Tuning a minibinder against a NIPSNAP domain-containing protein

The starting design is a helical minibinder of 68 residues that rests its first two helices against a NIPSNAP domain-containing protein from Erythrobacteraceae.

Target sequence, possibly one domain of the protein: MFKFTKLLAASATLALLATPAQAQEAEEARTSYRITMIDLADGADNRWAELQETMFAPARAAAGLAPVTVHWVMMNPDYDLMLVMELPRGMSTFDTHANAERESFFAELARMAGSDEAMEALGAEYDELIEDELVLFTHTHP

Starting binder: SIRHKLRKFQKILEELKKIEDPDVAAQYLIDQLRRFHADNDLDDDDAAWYQEILDEAIELRDEARRRR

Folding the sequences together gives this model.
Amino acid sequence: MFKFTKLLAASATLALLATPAQAQEAEEARTSYRITMIDLADGADNRWAELQETMFAPARAAAGLAPVTVHWVMMNPDYDLMLVMELPRGMSTFDTHANAERESFFAELARMAGSDEAMEALGAEYDELIEDELVLFTHTHP
Amino acid sequence: SIRHKLRKFQKILEELKKIEDPDVAAQYLIDQLRRFHADNDLDDDDAAWYQEILDEAIELRDEARRRR
């Protein structure tokens, strides 16, 4: 079983989302987002926050990627978190099948974890923190 | 699962206990709890847990309204 899958979906798929629609969006002054809603497993809040602060955010920064904005959702029984990632515009639309950003993020994360065993354990732990996810793609109009 | 959702409702209830005037938030929780109950078949243990959360939310709302 692949226990790292939910982190891949939440953090590393930005380049696969560069589509023909983004080329059209460059004519309108709008901002596009990938939003991930997370239903955390029971008791997972503190550990999720710790991993985000000590591992994932630093690995993103080391990889030169923009930070993900974290909202803790209030008063909703379905989701605990809303993660907001701004999608870049421009020339990356069609050349992104080989996702260098994803590779760079995971390379930095692997360095921080220190071994292949540690990376596998981190992925399995993260997957256990997540009960469910919903991914939305949005944009704004100025 | 039903128990997973009840834990989420319990978590919301515990957060409401920290609010100085929880009237509006408690009413929202009450409404959400009643929709959840209407949409799901709860066994006896889950129904008892649901009722405990609902009763506490109602008391929070009523106490806040009395203080006004």

Along binder helix 1, His4, Lys5, Arg7, Lys8 and Lys11 face an acidic surface formed by target Asp39, Asp42, Asp45, Asp78, Asp80 and Glu131. Binder Phe9, Ile12 and Leu16, with Ala25 and Tyr28 from helix 2, lie against the target loop that carries Met75, Asn76 and Pro77.

Every structure and binding outcome here comes from computation, not experiment. Each candidate carries mutations in the binder and is compared with the parent, the best design so far.

Problem 1. Binder Phe9 rests against target Pro77. Would the p.Phe9Tyr candidate bind better or worse than the parent?

Solution. Neither; predicted binding is about the same, and the parent stays. Tyr9 still meets Pro77, and binder Lys5 gains a hydrogen bond to that proline's backbone. Either aromatic ring seems to serve.

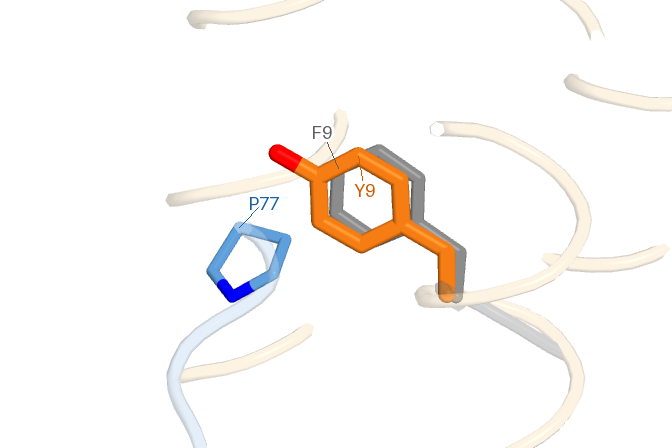
The p.Phe9Tyr mutation beside target Pro77, with the old side chain gray, the new one orange and the target blue. The close-ups each come from a single predicted structure, whose polar contacts are dashed; the text follows the consensus of the predictions, so the two can differ.

Problem 2. Binder His4 hydrogen-bonds to target Asp39 and Asp42, while Lys11 forms salt bridges with target Asp45 and Asp80. Would you expect p.His4Arg + p.Lys11Arg to loosen the binder's hold?

Solution. Yes, the predicted hold loosens, and the pair is dropped. The candidate cannot be placed reliably, so contacts offer no explanation. Arginine suits the acidic surface in charge but may fit poorly at either position.

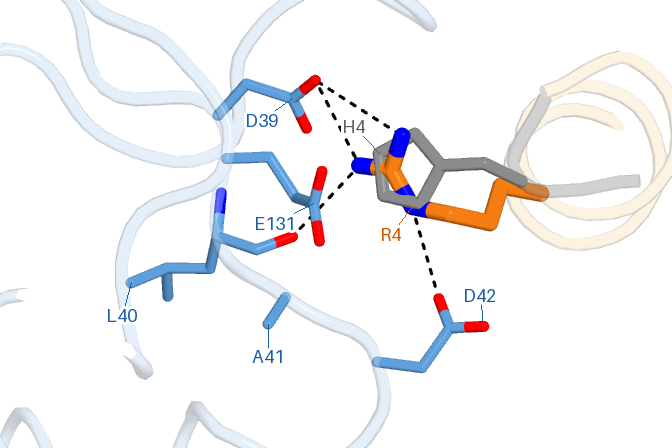
The p.His4Arg mutation with target Asp39, Asp42 and Glu131.

Problem 3. Binder His4 also leans on target Glu131, and Ile12 lies against target Met75, Asn76 and Pro77. Might p.His4Phe + p.Ile12Glu bind more poorly?

Solution. Yes, poorer binding is expected, and the parent stays. No dependable arrangement emerges. Phenylalanine cannot make histidine's hydrogen bonds, and glutamate brings negative charge toward an acidic surface, so either could be responsible.

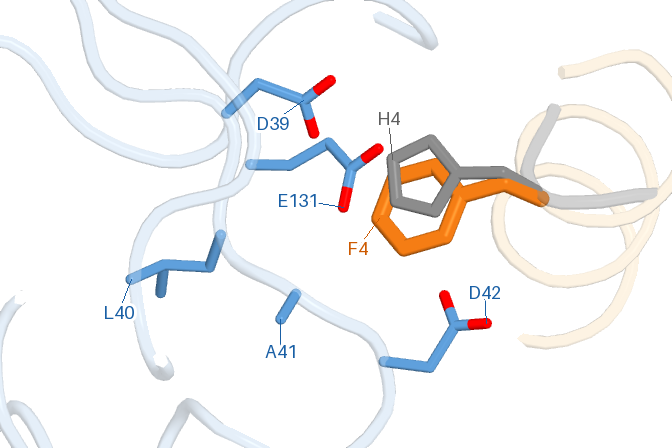
The p.His4Phe mutation laid onto the parent's pose, near target Asp39, Asp42 and Glu131.

Problem 4. Binder Lys5 pairs with target Asp78, and Leu16 touches target Met75. Would p.Lys5Gln + p.Leu16Val likely compromise the hold?

Solution. Unlikely; the computed hold is similar, so the parent remains. Val16 still reaches Met75, while Gln5 only grazes target Pro77 and Asp78, and binder Lys8 loses its hydrogen bond to the target Leu40 backbone. The Lys5 salt bridge appears dispensable.

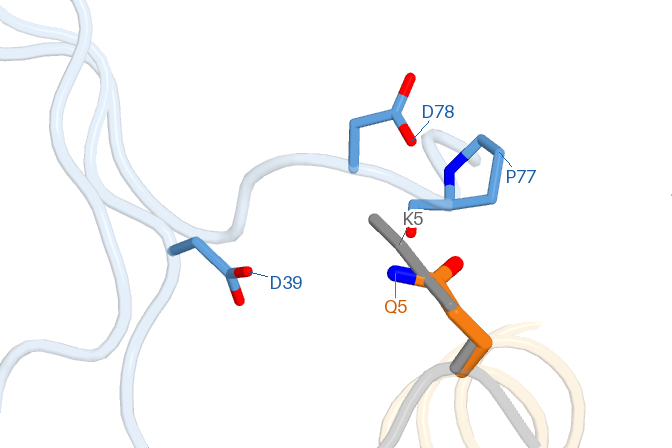
The p.Lys5Gln mutation with target Asp39, Pro77 and Asp78.

Problem 5. Binder Lys8 bridges target Asp39 and Asp80, bonds to the Leu40 backbone and touches Pro77; binder Leu16 meets target Met75. Would p.Lys8Leu + p.Leu16Met bind better or worse than the parent?

Solution. Worse, by prediction, and it is set aside. Its placement is uncertain. Losing lysine's polar network is a plausible cause, though the two mutations are not separated.

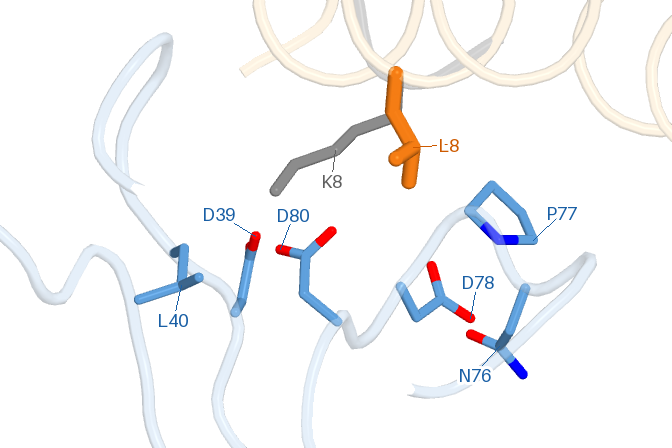
The p.Lys8Leu mutation laid onto the parent's pose, near target Asp39, Leu40, Pro77 and Asp80.

Problem 6. Binder Ile12 sets a nonpolar side chain against target Met75, Asn76 and Pro77. Would you expect p.Ile12Lys to loosen the hold?

Solution. No, it tightens the predicted hold, and this candidate becomes the parent. Lys12 hydrogen-bonds to the backbone of target Val73, Asn76 and Tyr79, pairs with Asp80 and still touches Met75. Binder Lys8 now presses against target Asp80, and binder Leu29 against target Met75. Lysine's amino group probably anchors the loop through its carbonyls, outweighing a new approach of like charges between binder Glu15 and target Asp45.

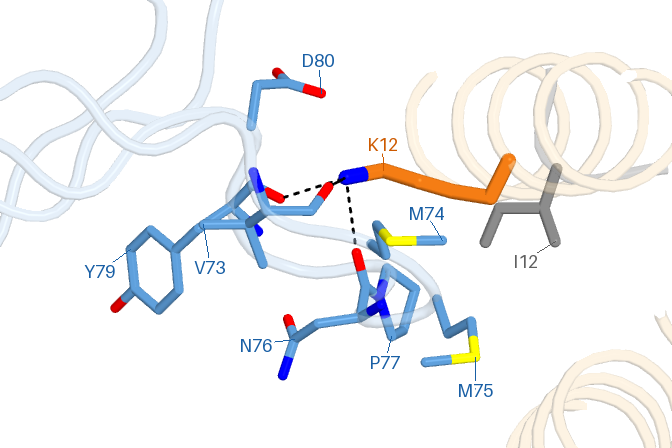
The p.Ile12Lys mutation with target Val73, Met75, Asn76, Tyr79 and Asp80.

Problem 7. Binder Lys5 pairs with target Asp78, and Leu29, on helix 2, contacts target Met75. Might p.Lys5Ile + p.Leu29Phe bind more poorly?

Solution. Yes, weaker binding is expected, and neither mutation is kept. Ile5 only brushes target Pro77, Phe29 hardly reaches Met75, and binder Leu16 loses that methionine. Since the Lys5 salt bridge seemed dispensable earlier, disturbed packing around Met75 may matter more.

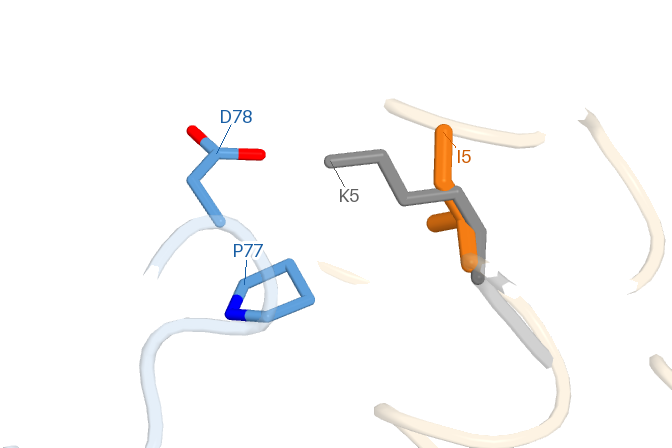
The p.Lys5Ile mutation with target Pro77 and Asp78.

Problem 8. Binder Leu29 sits against target Met75. Would p.Leu29Tyr alone likely compromise the hold?

Solution. Yes, the modelled hold weakens, and the parent stays. Tyr29 makes only glancing contact with Met75. With this parent's neighboring side chains, an aromatic ring apparently settles less well than leucine.

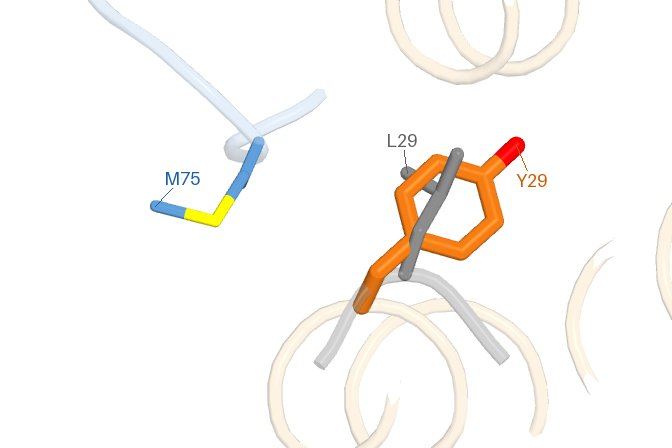
The p.Leu29Tyr mutation with target Met75.

Problem 9. Binder Arg7 forms a salt bridge with target Asp42, and Leu16 rests on target Met75. Would p.Arg7Thr + p.Leu16Ala bind better or worse than the parent?

Solution. Better, by prediction, and both mutations are carried forward. Thr7 touches Asp42 without a salt bridge, and Ala16 has no lasting target contact. Binder Lys5, Lys12 and Ile19 gain packing against target Pro77, Asn76 and Met74, respectively. Smaller side chains may let the binder settle differently, but neither mutation can be credited alone.

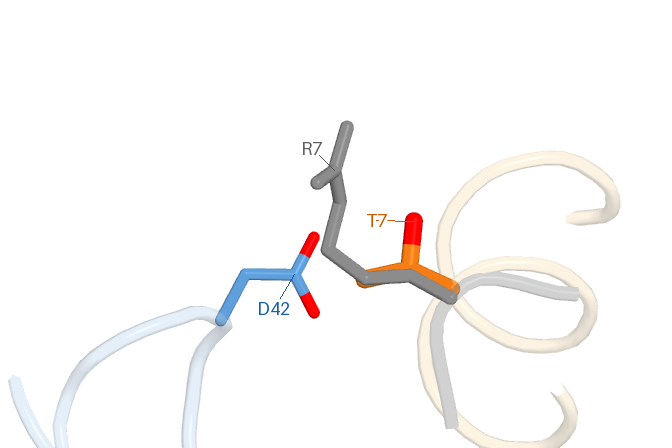
The p.Arg7Thr mutation with target Asp42.

Problem 10. Binder Thr7 touches target Asp42, while Lys12 engages the target loop's backbone and Asp80. Would you expect p.Thr7Arg + p.Lys12Ile to loosen the hold?

Solution. Yes, the computed hold loosens, and the parent is retained. Arg7 regains its salt bridge and Ile12 lies against the loop, but lysine's backbone bonds and Asp80 pairing vanish, as does the contact of binder Ile19 with target Met74. New loop contacts from binder Lys5 and Glu15 do not appear to compensate. Together with Problem 6, this suggests that Lys12 matters.

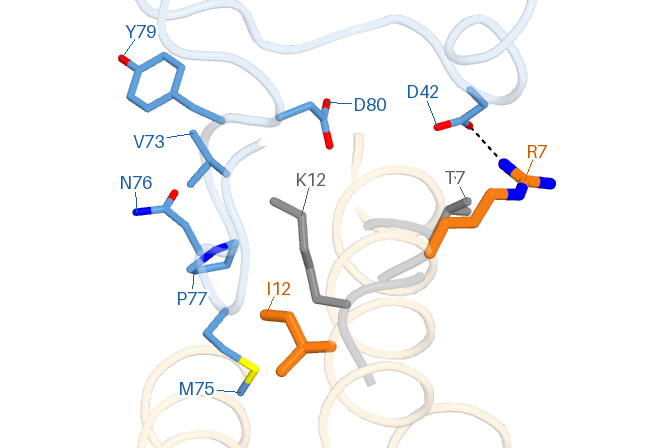
The p.Thr7Arg + p.Lys12Ile mutations with target Asp42, Val73, Asn76, Tyr79 and Asp80.

Problem 11. Binder Ala25 contacts target Met75, which binder Leu29 now only skims. Might p.Ala25Val + p.Leu29Tyr bind more poorly?

Solution. No; it is predicted to bind better and becomes the parent. Val25 keeps the Met75 contact. Tyr29 hydrogen-bonds to the backbone of target Met74 and Asn76 and lies against Met74, Met75 and Pro77. Binder Val24 and Tyr28 gain loop contacts, while Lys5, Lys8 and Lys12 shed some packing. The same tyrosine was unfavorable in Problem 8, so its fit probably depends on Val25, the mutations from Problem 9, or both.

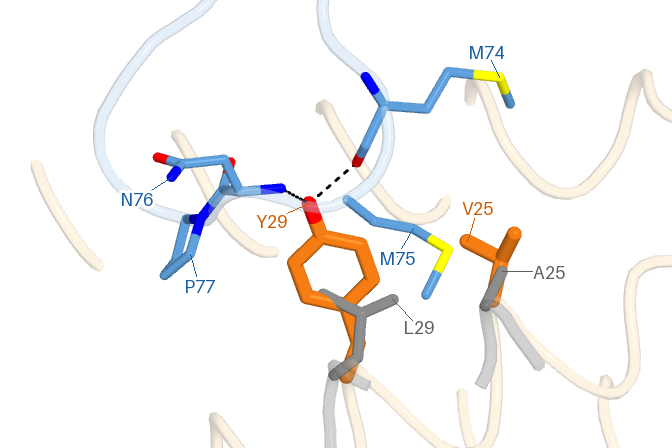
The p.Ala25Val + p.Leu29Tyr mutations with target Met74, Met75, Asn76 and Pro77.

Problem 12. Binder Asp21, in a loop, and Asp23, on helix 2, have no stable target contact. Would p.Asp21Asn + p.Asp23Glu likely compromise the hold?

Solution. Unlikely; the predicted hold is about the same, and the parent stays. Neither new residue engages the target, which probably explains the tolerance, although binder Val24 loses touch with target Met75.

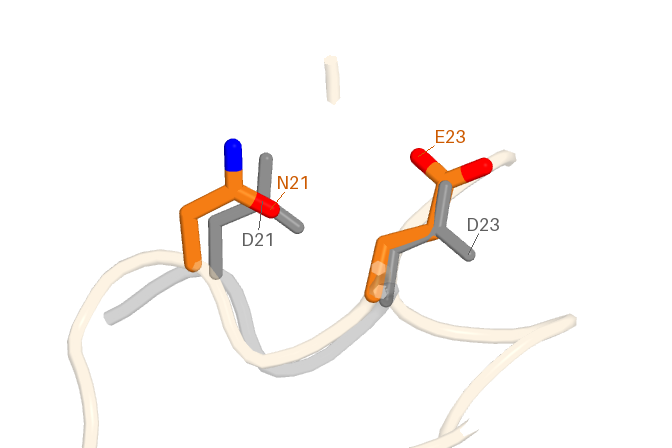
The p.Asp21Asn + p.Asp23Glu mutations, with no target residue close enough to draw.

Problem 13. Binder Trp49, on helix 3, makes no sustained contact with the target. Would p.Trp49Phe bind better or worse than the parent?

Solution. Neither; computed binding is similar, and the mutation is not kept. Phe49 also stays out of the interface. Binder Tyr29 gains packing against target Asn76, to no evident benefit.

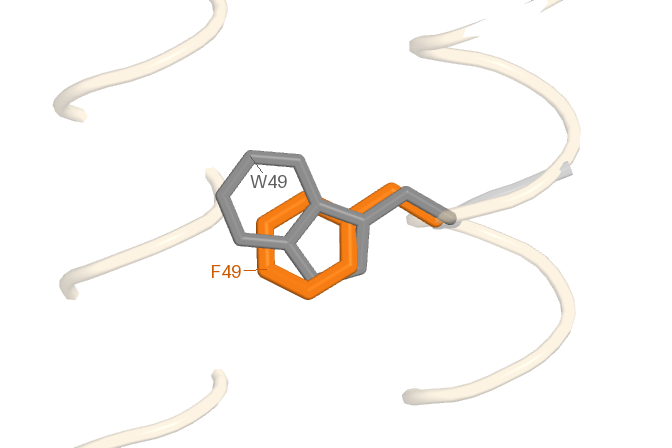
The p.Trp49Phe mutation, with no target residue in drawing range.

Problem 14. Binder His4 hydrogen-bonds to target Asp39 and Asp42 and touches Ala41 and Glu131; binder Phe9 meets target Pro77. Would you expect p.His4Asp + p.Phe9Tyr to loosen the hold?

Solution. Yes, the predicted hold loosens greatly, and the parent stays. Asp4 no longer engages the target, Tyr9 keeps Pro77, and binder Tyr28 loses target Asn76. Because tyrosine at 9 was tolerated earlier, aspartate is the likelier cause, removing histidine's bonds and facing like charges.

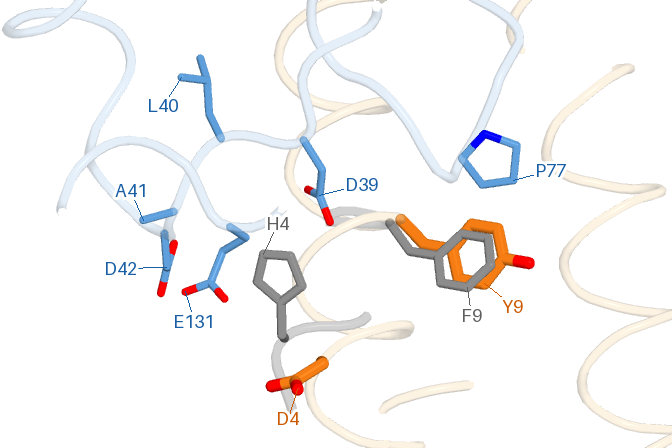
The p.His4Asp + p.Phe9Tyr mutations with target Asp39, Ala41, Asp42, Pro77 and Glu131.

Problem 15. Binder Lys8 engages target Asp39, Leu40 and Asp80, and Lys12 bonds to the backbone of target Val73, Asn76 and Tyr79. Might p.Lys8Leu + p.Lys12Glu bind more poorly?

Solution. Yes, far poorer binding is expected, and the pair is discarded. No trustworthy placement is found. Leucine cannot form salt bridges and glutamate's carboxylate cannot donate hydrogen bonds, so both anchors are probably lost.

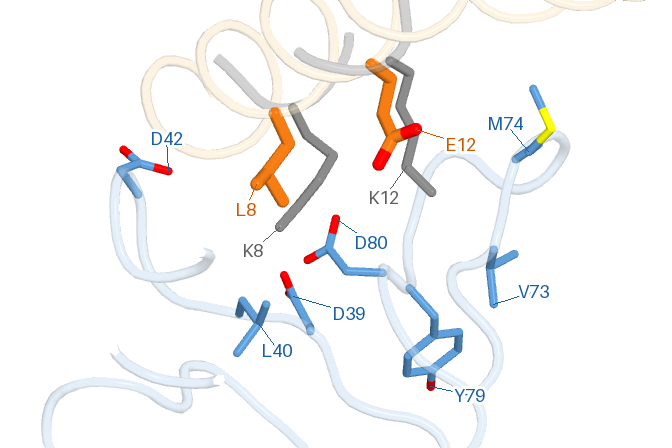
The p.Lys8Leu + p.Lys12Glu mutations laid onto the parent's pose, near target Asp39, Leu40, Val73, Tyr79 and Asp80.

Problem 16. Binder Lys11 forms salt bridges with target Asp45 and Asp80. Would p.Lys11Tyr likely compromise the hold?

Solution. Yes, the modelled hold weakens, and lysine stays. Tyr11 touches and hydrogen-bonds to Asp45, but this neutral contact seems a poor substitute for the salt bridges.

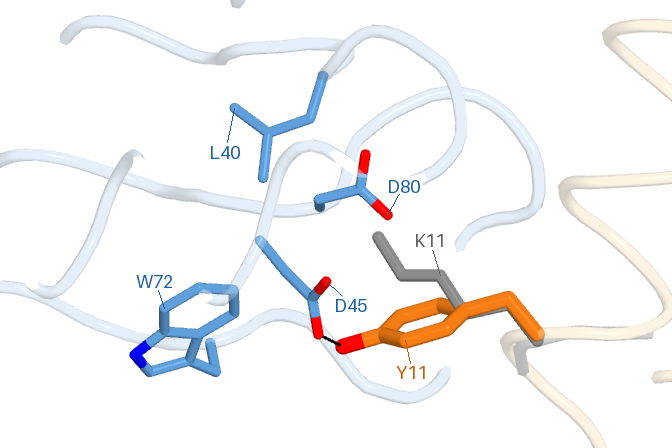
The p.Lys11Tyr mutation with target Leu40, Asp45, Trp72 and Asp80.

The best design overall comes from Problem 11. It carries p.Arg7Thr + p.Ile12Lys + p.Leu16Ala + p.Ala25Val + p.Leu29Tyr and is predicted to bind far better than the start, with a confidently modelled interface.

Final binder: SIRHKLTKFQKKLEEAKKIEDPDVVAQYYIDQLRRFHADNDLDDDDAAWYQEILDEAIELRDEARRRR

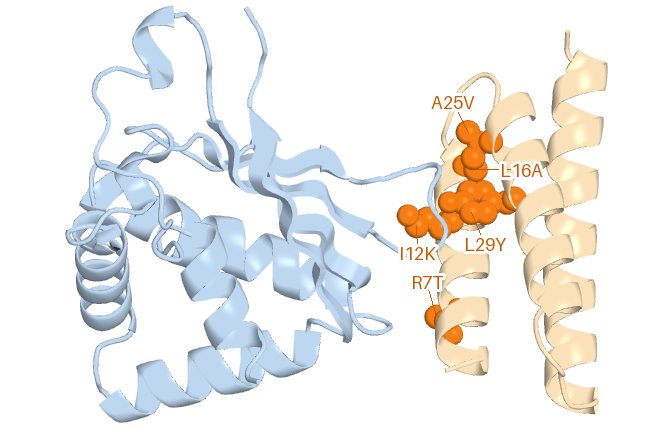
The final complex, with the target pale blue, the binder pale orange and side chains that differ from the start as orange spheres.

The predictions favor a binder whose first helix offers positive charges and hydrogen-bond donors: His4 for target Asp39 and Asp42, Lys8 for target Asp39 and Asp80, Lys11 for target Asp45 and Asp80, and Lys12 for the target loop's backbone. They also favor covering target Met74 through Pro77 with binder Val25, Tyr28, Tyr29 and an aromatic ring at 9, alongside the smaller Thr7 and Ala16. Binder positions 21, 23 and 49 tolerate conservative changes.

They disfavor candidates with acidic residues at 4 or 12, or without lysine at 8 or 11, although much of that evidence comes from paired mutations. A large ring at 29 is best avoided unless its surroundings suit it: tyrosine is favored there only in the company of Thr7, Ala16 and Val25.